The target is the antirepressor AbbA from Pseudogracilibacillus.

Target sequence: MKYLVEQVERKKNEQVIHTIKLEIDYELLTLYDAMEMNNDEEIKDAKLKLSKLVKKLYLLNKLSTNA

Starting minibinder: NKKKKIKMLLSAIKILRSAIKQLRKEAEIAKKRGDYILYNIISKSIDTLEDIKIATAYMLIKAMDEEDEDEDDDDEEEEDELFYFFFHN

This is the structural model for those sequences.
């Protein structure tokens, strides 16, 4: 049963990775719009969110590949 | 030149986003026809383009940081090291 729980957790991590990729795509559009409007606060906010999302994705990808 | 680099990186991201969207449509068509060889090839291509888009997004963030060097001290410095790890290892 322990093996089955690990497989479920792997599938959940893959779903989280997929969601993060969608969030990155969304924040890239938000960043683009903010840059078009020269809204420095929204640019900074979107950049910060993107940075954290990319870091999170890197860490989850490392776990997913199971070095 | 920093402004030009940022603009080029944004343009690359837009092209990648559009290509991925179109390839998803083609993958769906292949799947409906039962052409699973083509479906698998397109799916792998999508995964690769997603990775390139994300790498390009990180490069964009770094390019923007060079423009605003002095004022904002956040967690970006640690992320720079992670990005280098991705590309140099």
């Amino acid at each position: 049963m322990k093996y089955l729980v690990e497989q479920v957790e792997r599938k959940k991590n893959e779903q989280v990775i997929h969601t993060i990729k969608l969030e990155i795509d969304y924040e890239l559009l938000t960043l683009y719009d903010a840059m078009e409007m020269n809204n420095d606060e929204e640019i900074k906010d979107a950049k910060l969110k993107l940075s954290k999302l990319v870091k999170k994705l890197y860490l989850l990808n490392k776990l997913s590949t199971n070095a | 030149n920093k402004k030009k680099k940022i603009k080029m990186l944004l343009s690359a991201i837009k092209i990648l986003r559009s290509a991925i969207k179109q390839l998803r449509k083609e993958a769906e068509i292949a799947k409906k026809r039962g052409d699973y060889i083509l479906y698998n090839i397109i799916s792998k291509s999508i995964d690769t383009l997603e990775d390139i888009k994300i790498a390009t997004a990180y490069m964009l963030i770094k390019a923007m940081d060079e423009e605003d060097e002095d004022e904002d001290d956040d967690d970006e410095e640690e992320e720079d090291e992670l990005f280098y790890f991705f590309f140099h290892n």

Every structure and binding effect described here is a computer prediction, with nothing measured experimentally.

## Variant 1: F85Y

F85, in the binder's third helix, rests against target Y58. With F85Y the design scores level with the starting sequence, which remains the incumbent. The tyrosine keeps no consistent contact with the target, suggesting that the original ring contact contributes little.

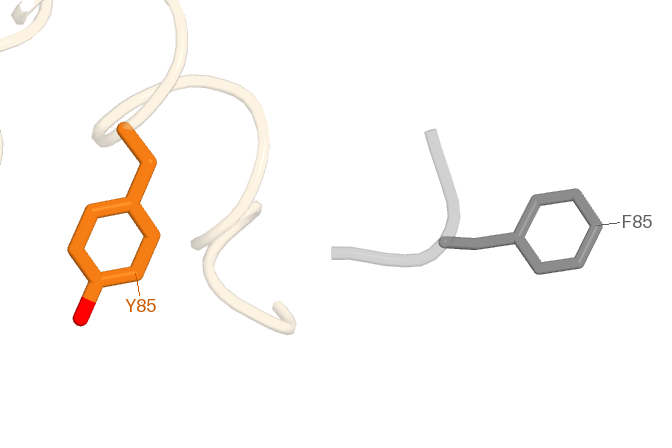
F85Y with the old binder overlaid on the new pose, old side chain gray and new orange; target residues, blue in the close-ups, are too distant to appear here. The close-ups each come from a single predicted structure, whose polar contacts are dashed; the text counts only contacts that most of the models share.

## Variant 2: K14W+L82I+F85Y

In the binder's first helix, K14 lies against target Y32 and hydrogen-bonds to it. In its third, L82 touches target K55 and F85 touches target Y58. The variant scores above the incumbent, and all three substitutions are carried forward.

W14 covers target L29 and Y32, while binder L10 loses Y32, and neither I82 nor Y85 holds a steady contact. Extra nonpolar contact at position 14 is a plausible explanation, but that substitution is not tested in isolation.

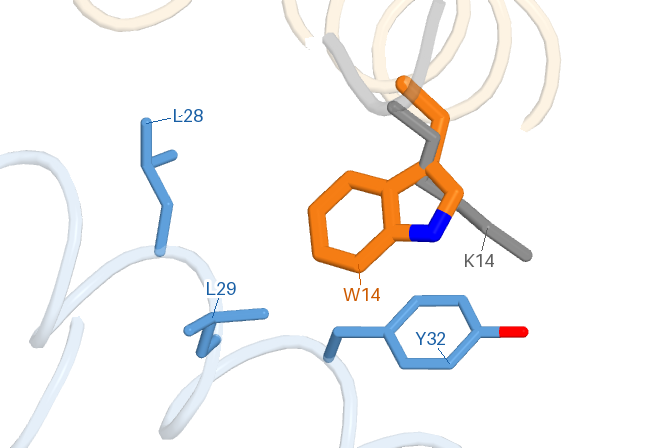
K14W beside target L28, L29 and Y32.

## Variant 3: Y58M

The binder's Y58, in helix 2, sits against target V54. Y58M scores below the incumbent and is dropped. Methionine still reaches that valine, but binder I54 no longer does. The broad, rigid ring may support local packing better than a flexible chain.

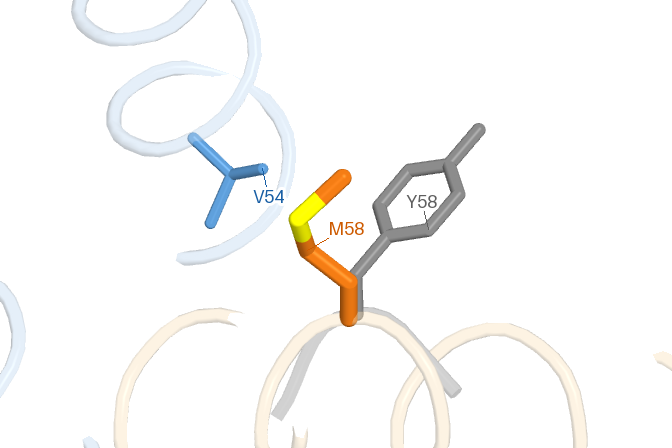
Binder Y58M next to target V54.

## Variant 4: R17K

R17, in binder helix 1, forms a salt bridge with target D25. Substituting lysine leaves the design about even with the incumbent, which stays. K17 loses the bridge and only grazes target L29, while binder M64 picks up target M35. The bridge appears dispensable, or its loss is offset.

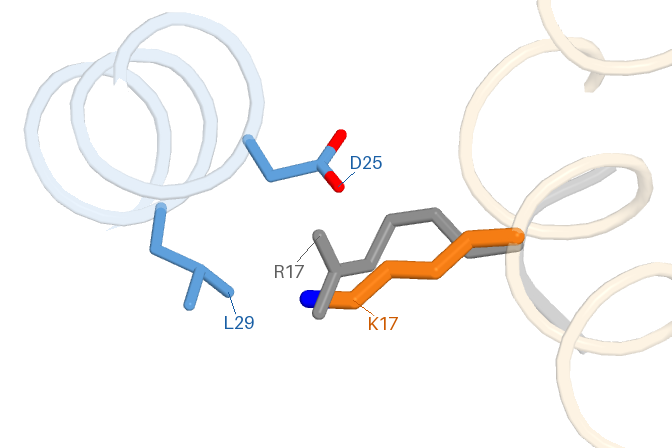
R17K with target D25 and L29.

## Variant 5: W14M

The binder's W14 spans target L29 and Y32. W14M scores above the incumbent and replaces it.

M14 keeps only Y32, but elsewhere on helix 1, binder L10 regains Y32 and I6 meets target M35. A slimmer, flexible nonpolar side chain probably lets its neighbors settle against the target.

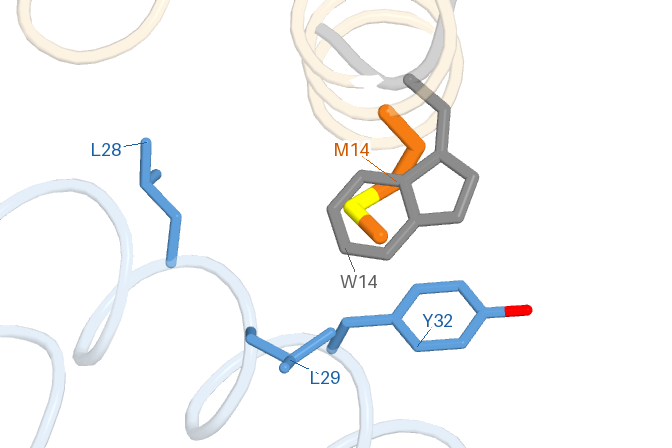
W14M near target L28, L29 and Y32.

## Variant 6: Y58M

Binder Y58, still touching target V54, is changed to methionine in the new M14 background. The result falls below the incumbent and is discarded. M58 retains the valine contact and nothing else is lost, so the contacts do not explain the drop. Still, two backgrounds now agree in favoring tyrosine.

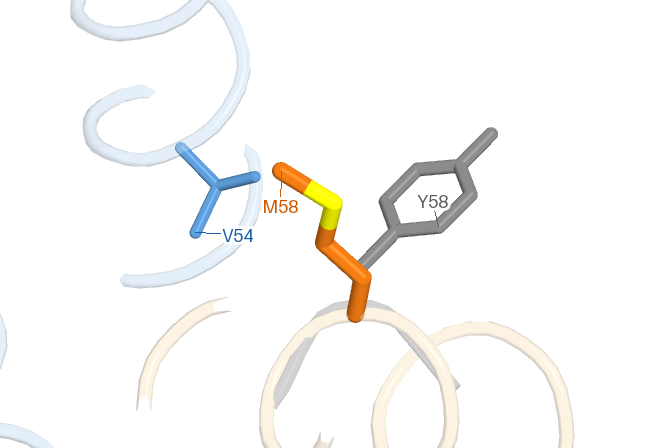
Binder Y58M and target V54 in the M14 background.

## Variant 7: L60E

L60, in binder helix 2, makes only slight contact with target L31. L60E scores far below the incumbent and is set aside.

E60 brushes target L31 and M35. Binder I54 loses target K21, and a few contacts appear elsewhere. The likely cost is placing a carboxylate beside nonpolar residues with no charged partner. Even a lightly touching position can be sensitive to chemistry.

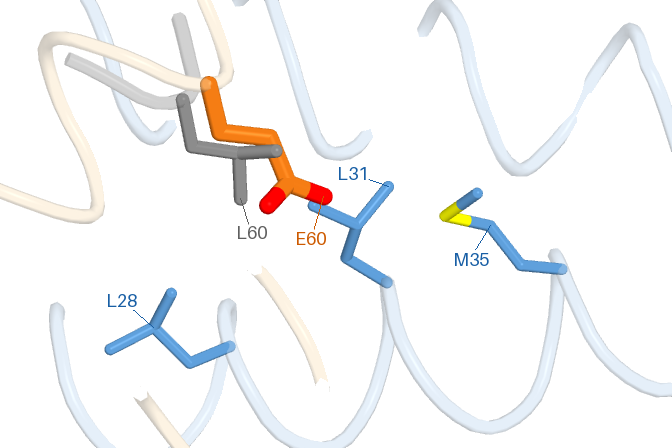
L60E among target L28, L31 and M35.

## Variant 8: I54T

In binder helix 2, I54 lies against target K21 and L57. The threonine variant scores below the incumbent and is not kept. T54 holds L57 and trades K21 for target V54. Threonine is branched like isoleucine but smaller and more polar, which probably suits this hydrophobic patch less well.

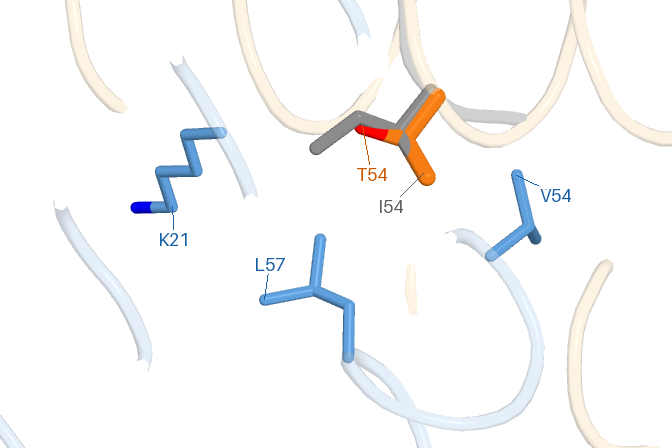
Binder I54T with target K21, V54 and L57.

## Variant 9: M14H

The binder's M14 leans on target Y32. Histidine here puts the design far below the incumbent, so methionine stays.

H14 hardly reaches Y32, and the binder shifts, separating its I6 from target M35 and its I82 from target Y58. Since tryptophan is accommodated here, a ring as such is unlikely to be the problem. Histidine's shorter reach and polarity are better candidates.

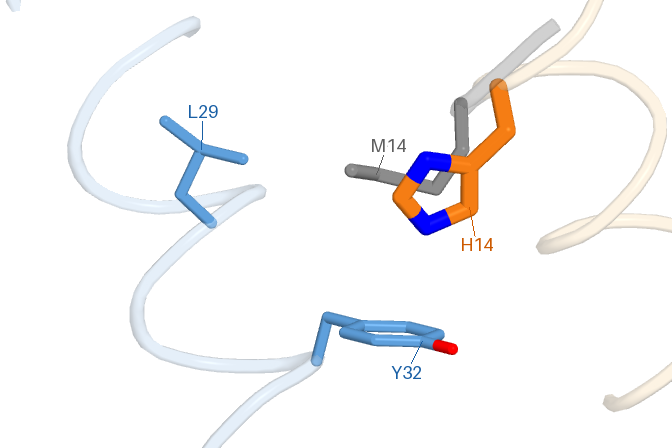
M14H beside target L29 and Y32.

## Variant 10: I61Q

I61, in binder helix 2, nestles against target L50 and S51. I61Q scores far below the incumbent and is rejected. The complex cannot be modelled with confidence, so there are no new contacts to interpret. Burying a polar amide against the target's leucine may be too costly.

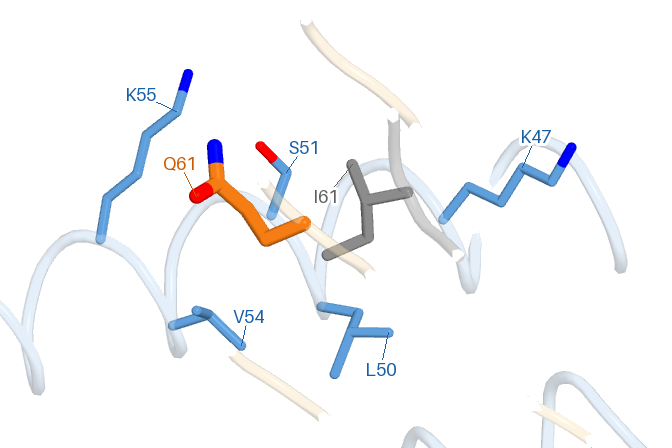
I61Q with target K47, L50, S51, V54 and K55.

## Variant 11: I6G

Near the start of binder helix 1, I6 touches target M35. With glycine, the design lands far below the incumbent, and isoleucine is retained. G6 has no lasting target contact. Glycine both removes the side chain and tends to destabilize helices, and either effect could contribute.

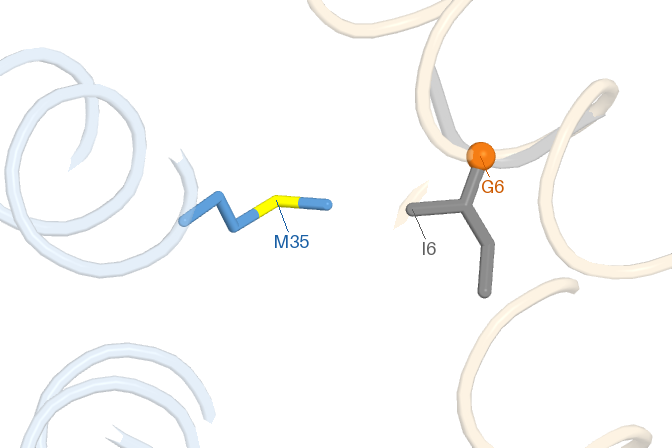
I6G near target M35.

## Variant 12: M64R

M64, in binder helix 2, fits against target L31 and K47. M64R scores far below the incumbent and goes no further.

R64 loses L31 and scarcely meets K47. Binder I54 also loses target K21, and new contacts from binder M14 and I82 do not compensate. Arginine probably gives up hydrophobic packing while bringing a positive charge close to the target's lysine.

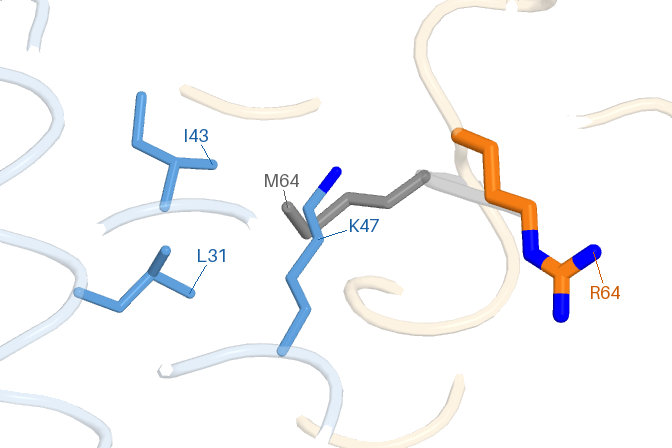
M64R with target L31, I43 and K47.

## Variant 13: L10M

The binder's L10, in helix 1, contacts target Y32. L10M scores above the incumbent and is carried forward.

M10 reaches target L31, Y32 and M35 together. Binder I61 gains target K47, while binder I6 and I54 lose target M35 and K21, respectively. The longer, unbranched side chain seems to fill this nonpolar patch better than leucine, taking over the M35 contact from I6.

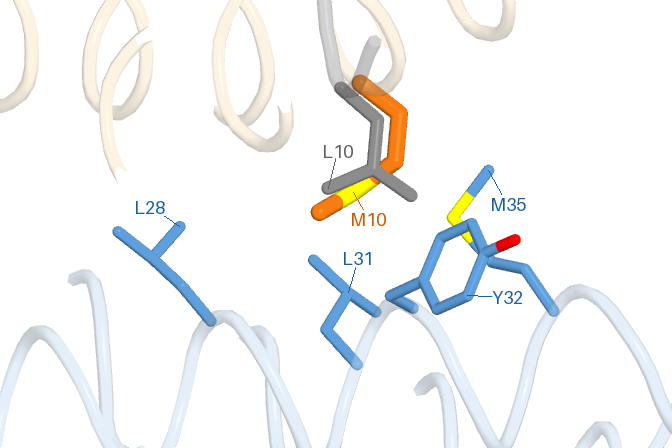
L10M among target L28, L31, Y32 and M35.

## Variant 14: K53A+L60F+E79D

In binder helix 2, K53 forms a salt bridge with target D25 and lies along target L28, while L60 skims target L31. E79, in binder helix 3, lightly touches target K55. The combination scores far below the incumbent, and none of it is kept.

No reliable binding arrangement emerges. Removing the salt bridge or crowding the interface with phenylalanine could be responsible, but the three effects cannot be separated.

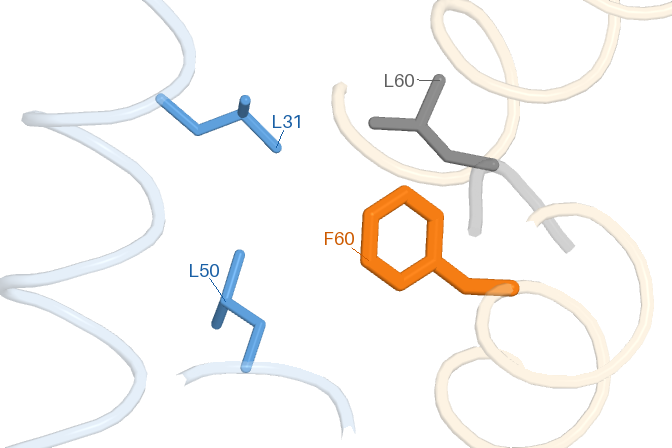
L60F with target L31 and L50.

## Variant 15: R17H

Binder R17 rests against target D25 and pairs with its charge. R17H scores about the same as the incumbent, so arginine remains.

H17 touches target D25 and L29 without a salt bridge. Binder E50 forms one with target K21, binder M14 gains target L29, and binder A57 loses target L28. As with lysine, the position looks tolerant, perhaps because other contacts adjust.

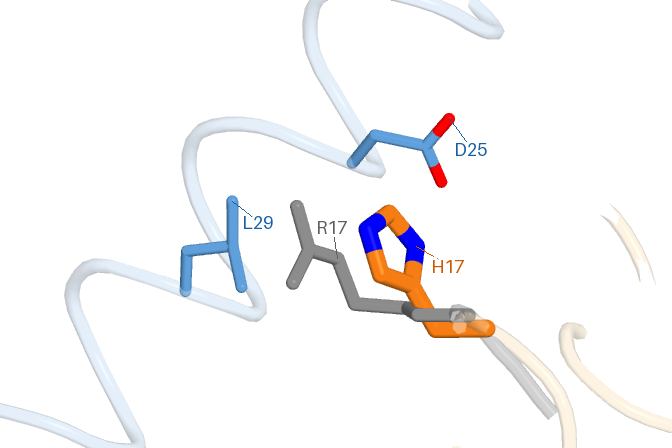
R17H beside target D25 and L29.

## Variant 16: I61V

Binder I61 now contacts target K47, L50 and S51. The valine variant comes out level with the incumbent and does not displace it.

V61 loses L50 but keeps the other two. Binder Y58 gains target K55, and binder D68 forms a salt bridge with target K47. Valine preserves the branched, nonpolar character, which may be why the shortening is tolerated.

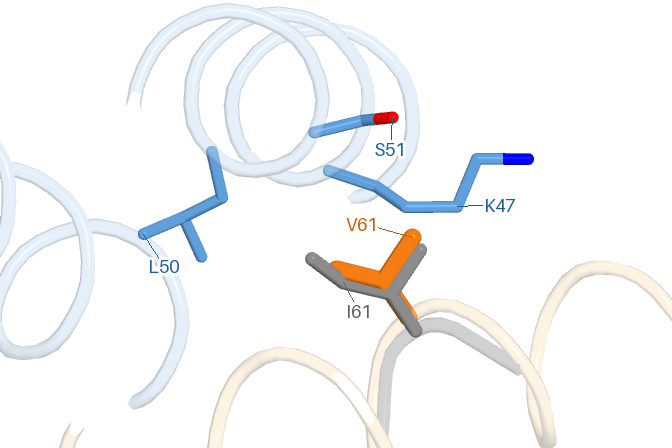
I61V with target K47, L50 and S51.

## Variant 17: I61H

The same binder isoleucine, set against target K47, L50 and S51, becomes histidine. This scores far below the incumbent and is dropped. As with glutamine, no dependable model of the complex results. Taken with valine, these substitutions suggest that the site needs a compact hydrophobic side chain.

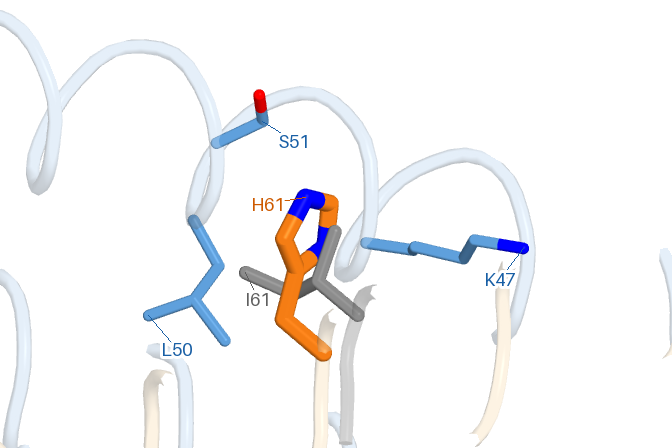
I61H with target K47, L50 and S51.

## What the target wants

The best design is variant 13, which scores far above the starting sequence and has a confidently predicted interface. Its net changes are L10M+K14M+L82I+F85Y.

Final sequence: NKKKKIKMLMSAIMILRSAIKQLRKEAEIAKKRGDYILYNIISKSIDTLEDIKIATAYMLIKAMDEEDEDEDDDDEEEEDEIFYYFFHN

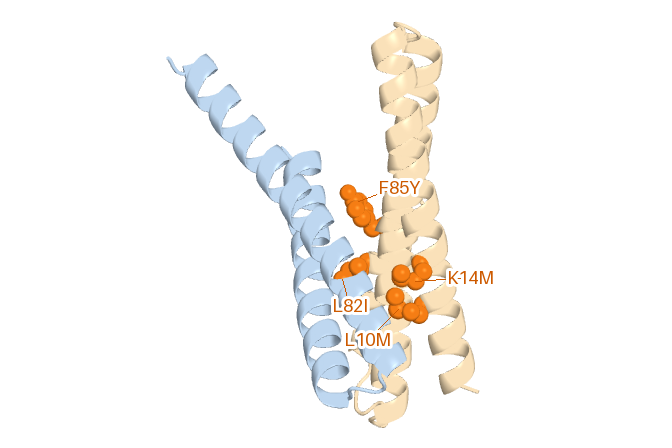
The final complex, with the target pale blue, the binder pale orange and the side chains that differ from the start as orange spheres.

The predictions favor nonpolar coverage of the target's L28, L31, Y32 and M35. On binder helix 1, methionine does best among the residues tried at positions 10 and 14. I13 contacts target L28, and position 6 prefers isoleucine to glycine.

On binder helix 2, they favor isoleucine at 54 and tyrosine at 58 against target V54, leucine at 60, isoleucine or valine at 61 near target L50 and S51, and methionine at 64 between target L31 and K47.

Salt bridges join binder R17 and K53 to target D25, and binder D65 to target K47. Only position 17 is tested alone, and it accepts lysine or histidine. In the final model, binder E81, I82, Y85 and F86 gather around target Y58, with E81 also pairing with target K62. No substitution in this third helix is shown to help by itself.

For predicted binding, the main things to avoid are charge at binder positions 60 and 64, polar replacements at 54 and 61, histidine at 14, methionine at 58 and glycine at 6.